# Side-chain requirements of a nanobody interface on a DUF6916 protein

A surface that sets nonpolar side chains beside exposed backbone and charged groups asks a binder to cover the first while finding polar partners for the rest. The site studied here, on a DUF6916 domain-containing protein from Betaproteobacteria, posed that problem to a nanobody (VHH). Binding was never measured, and all structures and outcomes came from a structure prediction model.

Target sequence: MTVSAELFLPHIGTAFSVRRQADEAADPPITLRLDEVAIARTARADHRAFSLFFVGDAAFMLQQGTYFLRHAALPEQPMFLVPIAGPRDGYRYQACFNLA

Starting nanobody: QVQLVESGGGLVQAGGSLRLSCAASGSISSVLLNGWYRQAPGKQRELVAAILSSGRTIYADSVKGRFTISRGNAKNTVYLQMNSLSVEDTAVYYCAAIFRDEDDDTDTLFTSVYWGQGTQVTVSS

The predicted pose of the binder on its target:
């Protein structure tokens, strides 16, 4: 299965759990809600870059870095998360996917 | 603006069936996906079923074989047929429509999501 924006679209509005490594689950787990999917305006299908936008807790910001994001309906995805906004209703993070 | 209105929820005995409907009002362009989601008290929202613009369907493992998502002929109504209901299916059910925002003139097309208000489904033993 190829990773694409379509894989994530059904899961907008649902939560992912976040881990630094394939370590033991931390308690309490950090969760992020998938809030938006953005797809590059490349006309040809072979160059389909996309971004995922997540919203987390307003009280705590995840530092920029690579995390493992887990969702019950998806295989675990390593993602480089960049904090891009906050903290009004939660910090917002972007994960970019460039398909080379 | 698009508004989504769910109907068909209610109280049903375990083993029974319900059919949820989601009617869209307003103009819908560039729909990527219609979906049904549910949220039980104290739990996070989860995907139940989705139907992509291609007609491909996706189901949560917990509902496979029991629930069926479909579109009406005019594509302004989406249905969720729920059979063999159990107490674990009790939740508020939401429909959603996900579109590409075609009014965006940038190099990036954002998705937009419209959510319905929710309809309660309660399964009694």
């Amino acid at each position: 299965m190829t990773v694409s924006a379509e894989l994530f679209l059904p899961h907008i509005g649902t939560a992912f759990s976040v881990r630094r490594q394939a370590d033991e689950a931390a308690d309490p787990p950090i969760t992020l809600r998938l809030d938006e999917v953005a797809i590059a305006r490349t006309a040809r299908a072979d160059h389909r870059a996309f971004s995922l936008f997540f919203v987390g807790d307003a009280a705590f910001m995840l530092q920029q870095g690579t995390y493992f994001l887990r969702h019950a309906a998806l295989p675990e995805q390593p993602m480089f998360l960049v904090p891009i906004a906050g903290p009004r209703d939660g910090y917002r993070y972007q994960a970019c996917f460039n398909l080379a | 603006q698009v508004q989504l209105v769910e109907s068909g929820g209610g109280l049903v005995q375990a083993g029974g069936s319900l059919r949820l409907s989601c009617a869209a009002s307003g103009s819908i362009s560039s729909v990527l996906l219609n979906g049904w989601y549910r949220q039980a008290p104290g739990k996070q929202r989860e995907l139940v079923a989705a139907i992509l613009s291609s007609g491909r369907t996706i189901y949560a493992d917990s509902v496979k074989g029991r629930f069926t998502i479909s579109r009406g002929n005019a594509k302004n109504t989406v249905y969720l047929q729920m059979n063999s209901l159990s107490v674990e299916d009790t939740a508020v059910y939401y429909c959603a429509a996900i579109f590409r925002d075609e009014d965006d003139d940038t190099d990036t097309l954002f998705t937009s999501v419209y959510w319905g208000q929710g309809t309660q489904v309660t399964v009694s033993s």

Residues are numbered sequentially along each chain, without an antibody numbering scheme. In the starting model, the nanobody's three binding loops (CDR1 to CDR3) and part of its framework covered a nonpolar patch formed by target Leu9, Pro10 and Ile12. CDR3 also ran alongside a target strand, making backbone hydrogen bonds with target Val37, Ile39 and Arg41.

Each step applied edits to the template, the best nanobody up to that point. Target residues are identified as such, and all others belong to the nanobody.

## The nonpolar patch and the adjoining strand

In step 1, Leu32Tyr/Leu33Met/Leu109Gln was predicted to be neutral and was not kept. Tyr32 still lay against target Leu9, while Met33 held target Pro10 but lost Leu9. Gln109 preserved the backbone hydrogen bond to target Ile39 but no longer rested on target Arg41, which gained a salt bridge to Asp107. Backbone pairing can survive a change of side chain, which may explain the tolerance at position 109.

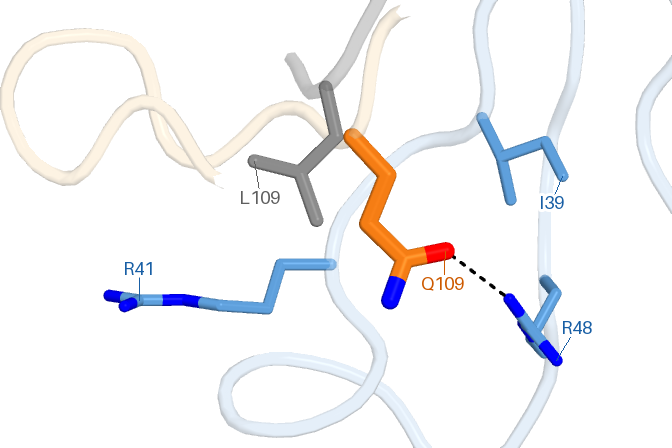
Leu109Gln is shown with the old side chain in gray, the new one in orange, and target Ile39, Arg41 and Arg48 in blue. These views use one predicted model apiece and draw its polar contacts as dashes; the text counts only contacts that most of the models share.

Step 2, Leu52Val in CDR2, left predicted binding about the same, and the template stood. Leucine had touched target Glu6, whereas the shorter valine made no lasting contact. That contact alone apparently contributed little.

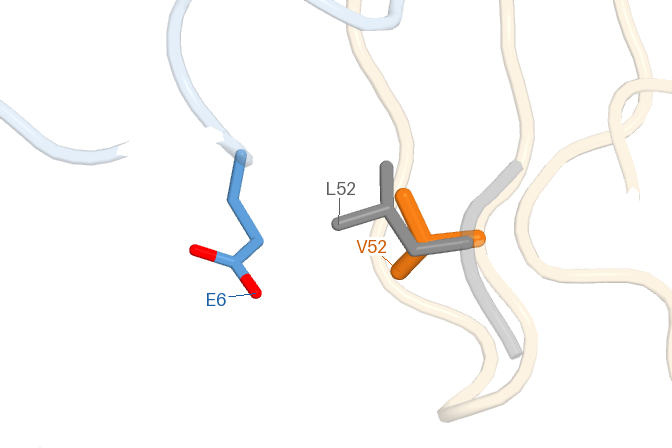
Leu52Val is shown beside target Glu6.

With Ile98Pro/Asp104Gly/Phe110Leu in step 3, predicted binding was far weaker, and the edits were discarded. Ile98 had covered target Leu9 and Ile12, Phe110 had lain against target Glu36, Ala38 and Phe53, and Asp104 had only grazed target Arg41. The model could not place the variant reliably, leaving no new contacts to interpret. Proline restricts the backbone and lacks an amide hydrogen, so it may have distorted the base of CDR3, but its effect was not isolated.

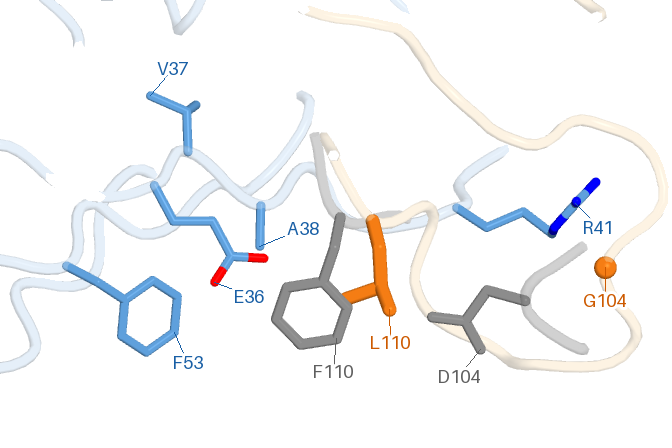
Phe110Leu and Asp104Gly appear with target Glu36, Val37, Ala38, Arg41 and Phe53.

## CDR2 and the target helix

Leu52Trp came out ahead in the prediction in step 4 and entered the template. Where leucine had reached only target Glu6, tryptophan spanned target Glu6, Leu9 and Pro10. Elsewhere, Thr111 gained contact with target Leu9, and Phe110 lost target Phe53. The broad indole ring probably helped by covering more nonpolar surface at the end of the helix.

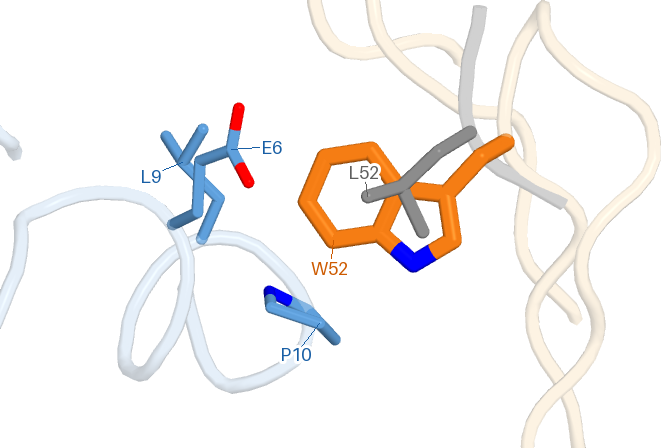
Leu52Trp is shown with target Glu6, Leu9 and Pro10.

Step 5, Trp52Tyr/Asp104Glu/Thr106Glu, came out level in the prediction, so Trp52 stayed. Tyrosine gave up target Leu9 but kept target Pro10 and hydrogen-bonded to the backbone of target Glu6. Glu104 had no stable partner, and Glu106 retained the backbone hydrogen bond to target Arg41. Either aromatic ring thus seemed able to serve at position 52, although tyrosine was not tested alone.

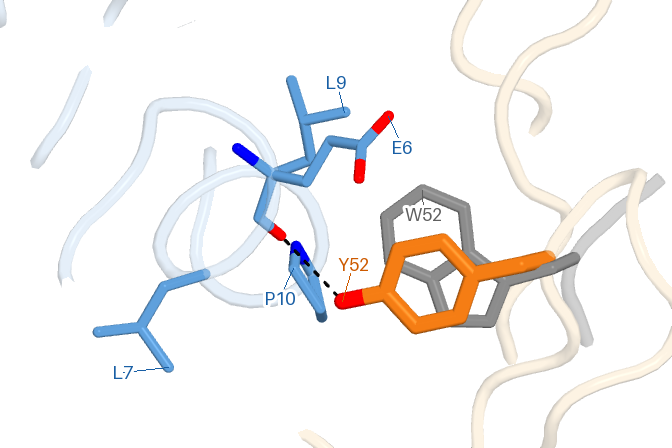
Trp52Tyr appears beside target Glu6, Leu7, Leu9 and Pro10.

## The polar rim

In step 6, Thr106Tyr made no appreciable difference to predicted binding and was set aside. The backbone hydrogen bond from this CDR3 position to target Arg41 gave way to a glancing contact, suggesting that the bond was dispensable.

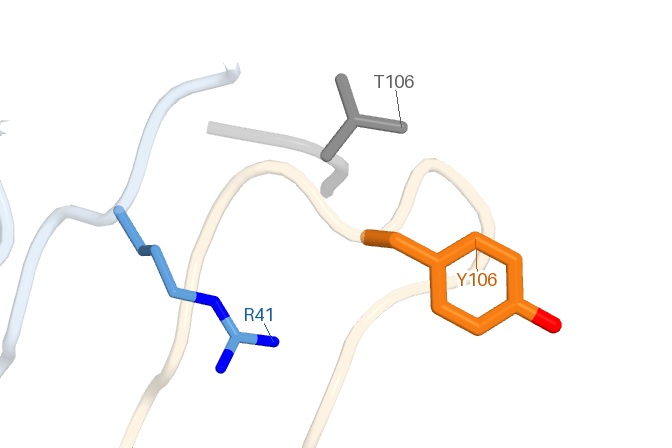
Thr106Tyr is shown with target Arg41.

Arg56Gln, in step 7, was predicted to be neutral and was not adopted. This CDR2 arginine had only brushed target Glu6, and glutamine made no persistent contact. The opposite charges had probably been too loosely paired to matter.

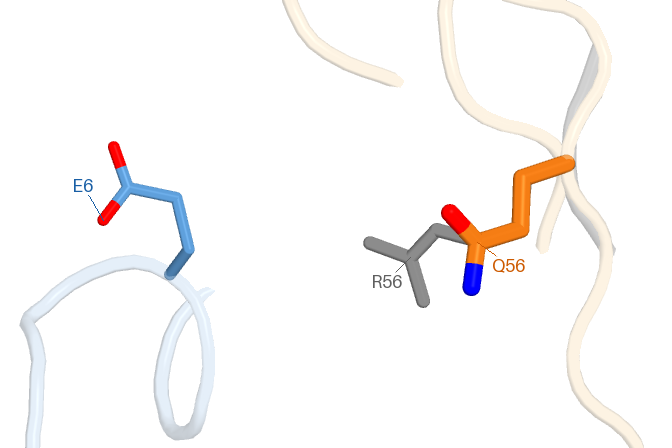
Arg56Gln is shown near target Glu6.

## CDR3 along the target strand

Step 8, Ile98Tyr/Leu109Val, made the nanobody far less likely to bind, by the model, and was rejected. In the template, Ile98 sat against target Leu9 and Ile12, while Leu109 paired with target Ile39 and leaned on target Arg41. No dependable arrangement emerged for the variant. Tyrosine may have been too bulky for the space at position 98, though a contribution from Val109 could not be excluded.

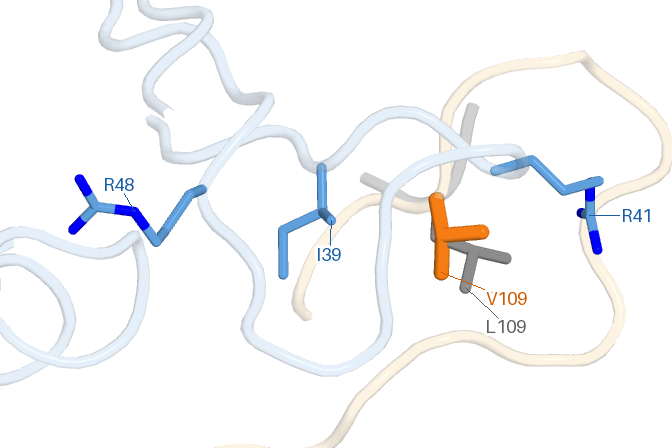
Leu109Val appears with target Ile39, Arg41 and Arg48.

Predicted binding was essentially unchanged by Asp107Glu in step 9, and aspartate was retained. Both residues paired with target Arg41 backbone to backbone, an interaction that need not depend on side-chain length.

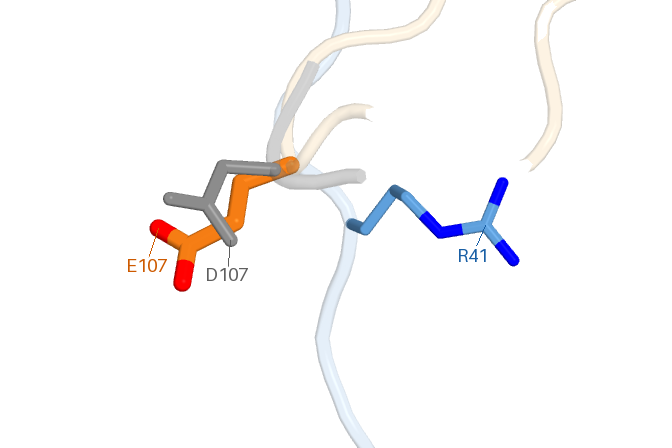
Asp107Glu is shown beside target Arg41.

In step 10, Leu33Phe/Phe110His/Thr111Arg came out far behind in the prediction and was dropped. Phe33 still touched target Pro10. His110 lost target Ala38 but gained a hydrogen bond to target Glu36. Arg111 kept the backbone pairing with target Val37 and lay against that residue, but lacked threonine's additional hydrogen bond to its backbone. That loss, or crowding by the larger residues, may have mattered, but the modest contact changes did not account for so large a decline.

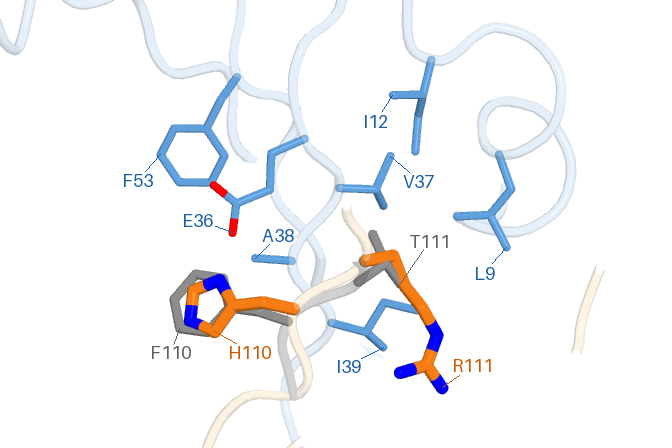
Thr111Arg and Phe110His are shown among target residues including Leu9, Glu36, Val37 and Ala38.

Step 11, Arg56Lys/Asp107Pro, was neutral in the prediction and left the template in place. Lys56 lost arginine's marginal contact with target Glu6, and Pro107 maintained the backbone bond to target Arg41. Because proline has no amide hydrogen to donate, position 107 presumably accepted this bond through its carbonyl.

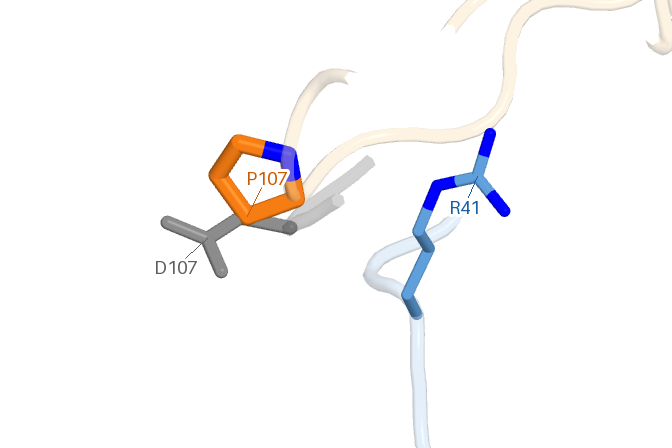
Asp107Pro appears next to target Arg41.

After Thr108Ile in step 12, the nanobody was about as likely to bind, by the model, and the edit was not kept. Threonine had skimmed target Ala38, Ile39 and Arg41, whereas isoleucine settled against Ala38. The added nonpolar contact was perhaps too small to register.

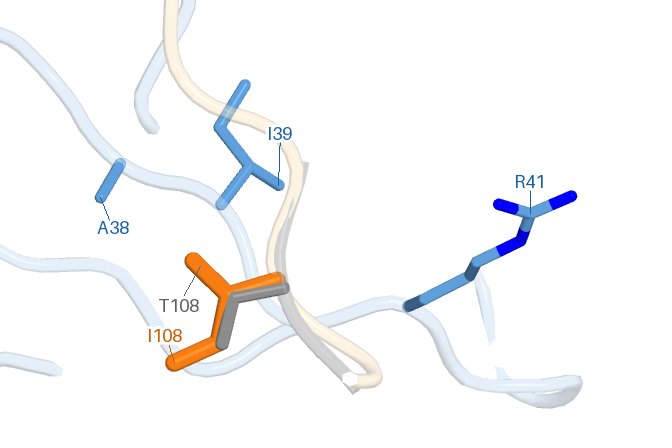
Thr108Ile is shown with target Ala38, Ile39 and Arg41.

## The nonpolar patch and the charged flanks

In step 13, Ile58Val/Thr106Ser came out even with the template in the prediction and was not carried forward. Shortening residue 58 removed its contact with target Pro10, at no evident cost. Ser106 made the same backbone hydrogen bond to target Arg41 as threonine.

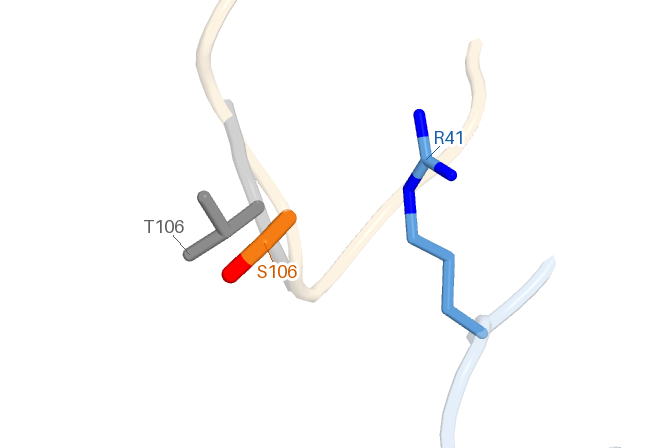
Thr106Ser is shown near target Arg41.

With Glu102Asp/Val113Thr in step 14, predicted binding was stronger, and both edits joined the template. Neither acid at position 102 held a steady contact, and Thr113 rested on target Ile12 as the similarly shaped valine had. Thr111 lost its contact with target Leu9. The contacts did not explain the gain, and neither edit could be credited alone.

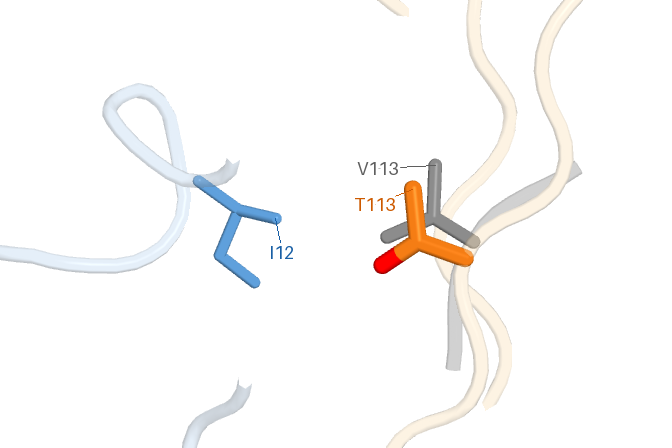
Val113Thr appears beside target Ile12.

Step 15, Leu109Trp/Thr113Tyr, was predicted to be deleterious and was discarded. Trp109 kept leucine's interactions and added packing against target Ile39. Tyr113 stayed on target Ile12 and formed hydrogen bonds to target Asp35. The added contacts may have been outweighed by the cost of fitting large rings along the strand.

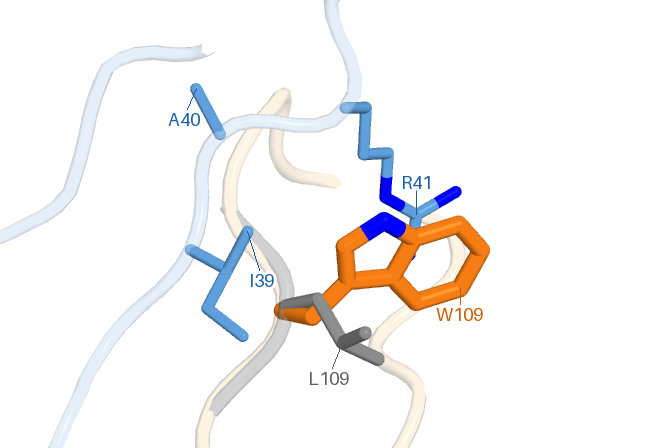
Leu109Trp is shown with target Ile39, Ala40 and Arg41.

In step 16, Thr106Ser/Leu109Ile/Phe110Arg made the nanobody more likely to bind, by the model, and became the template. Arg110 replaced phenylalanine's packing on target Glu36 and Ala38 with a salt bridge to Glu36, despite approaching the like charge of target Arg92. Ser106 made a backbone hydrogen bond to target Arg41, which Thr106 had by then only grazed. Ile109 stayed paired with target Ile39 but left Arg41, and Thr111 lost its backbone pairing with target Val37. The salt bridge was a plausible source of the gain, but no variant isolated it.

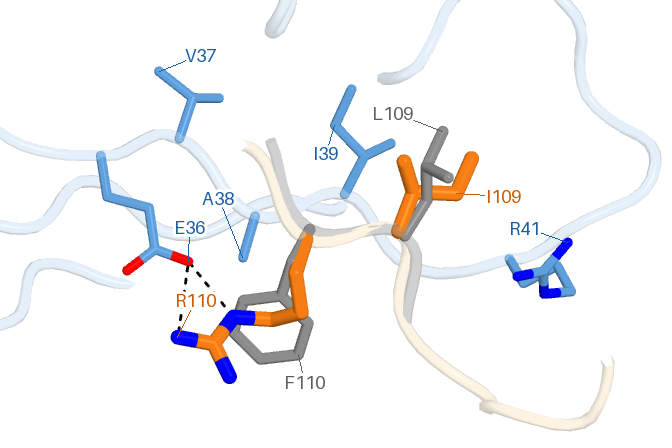
Leu109Ile and Phe110Arg appear with target Glu36, Val37, Ala38, Ile39 and Arg41.

Leu33Asn, in step 17, made predicted binding far weaker and was rejected. Leucine had sat against target Pro10, whereas asparagine hardly reached target Leu9 or Pro10. Ala50 gained contact with target Pro10, but Trp52 lost target Leu9 and Leu47 lost target His11. A polar amide probably suited this nonpolar patch poorly and loosened the surrounding packing.

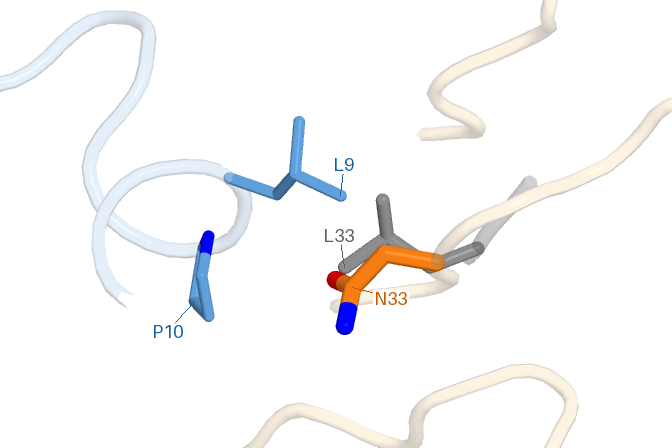
Leu33Asn is shown with target Leu9 and Pro10.

## The whole interface

The best design was the template from step 16, carrying Leu52Trp/Glu102Asp/Thr106Ser/Leu109Ile/Phe110Arg/Val113Thr. It came out far ahead of the starting nanobody in the prediction, with a confidently modelled interface in which Asp102 now formed a salt bridge to target Arg41.

Final nanobody: QVQLVESGGGLVQAGGSLRLSCAASGSISSVLLNGWYRQAPGKQRELVAAIWSSGRTIYADSVKGRFTISRGNAKNTVYLQMNSLSVEDTAVYYCAAIFRDDDDDSDTIRTSTYWGQGTQVTVSS

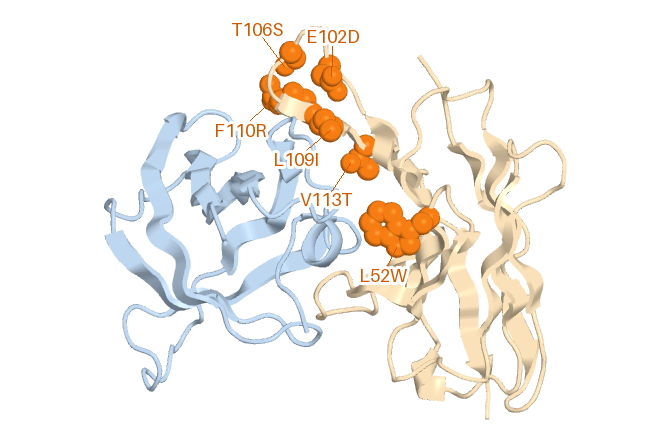
The final complex is shown with the target in pale blue, the nanobody in pale orange, and side chains that differ from the start as orange spheres.

Over target Leu9, Pro10 and Ile12, the predictions favored nonpolar cover: a large aromatic at position 52, leucine or possibly methionine at 33, and isoleucine at 98. Framework residues Tyr37, Leu47 and Trp115 also met the target but were never varied. Along the strand, the favored design kept backbone pairing through positions 107 and 109, with compact threonines at 111 and 113. It also set Arg110 against target Glu36 and Asp102 against target Arg41, although each arrived with other edits. Positions 56, 58 and 106 to 108 tolerated the substitutions tried.

The predictions argued most directly against a polar amide at position 33. With less certainty, because these edits came in combinations, they also disfavored proline or tyrosine at 98, the Phe33/His110/Arg111 set, and large rings at 109 and 113 together.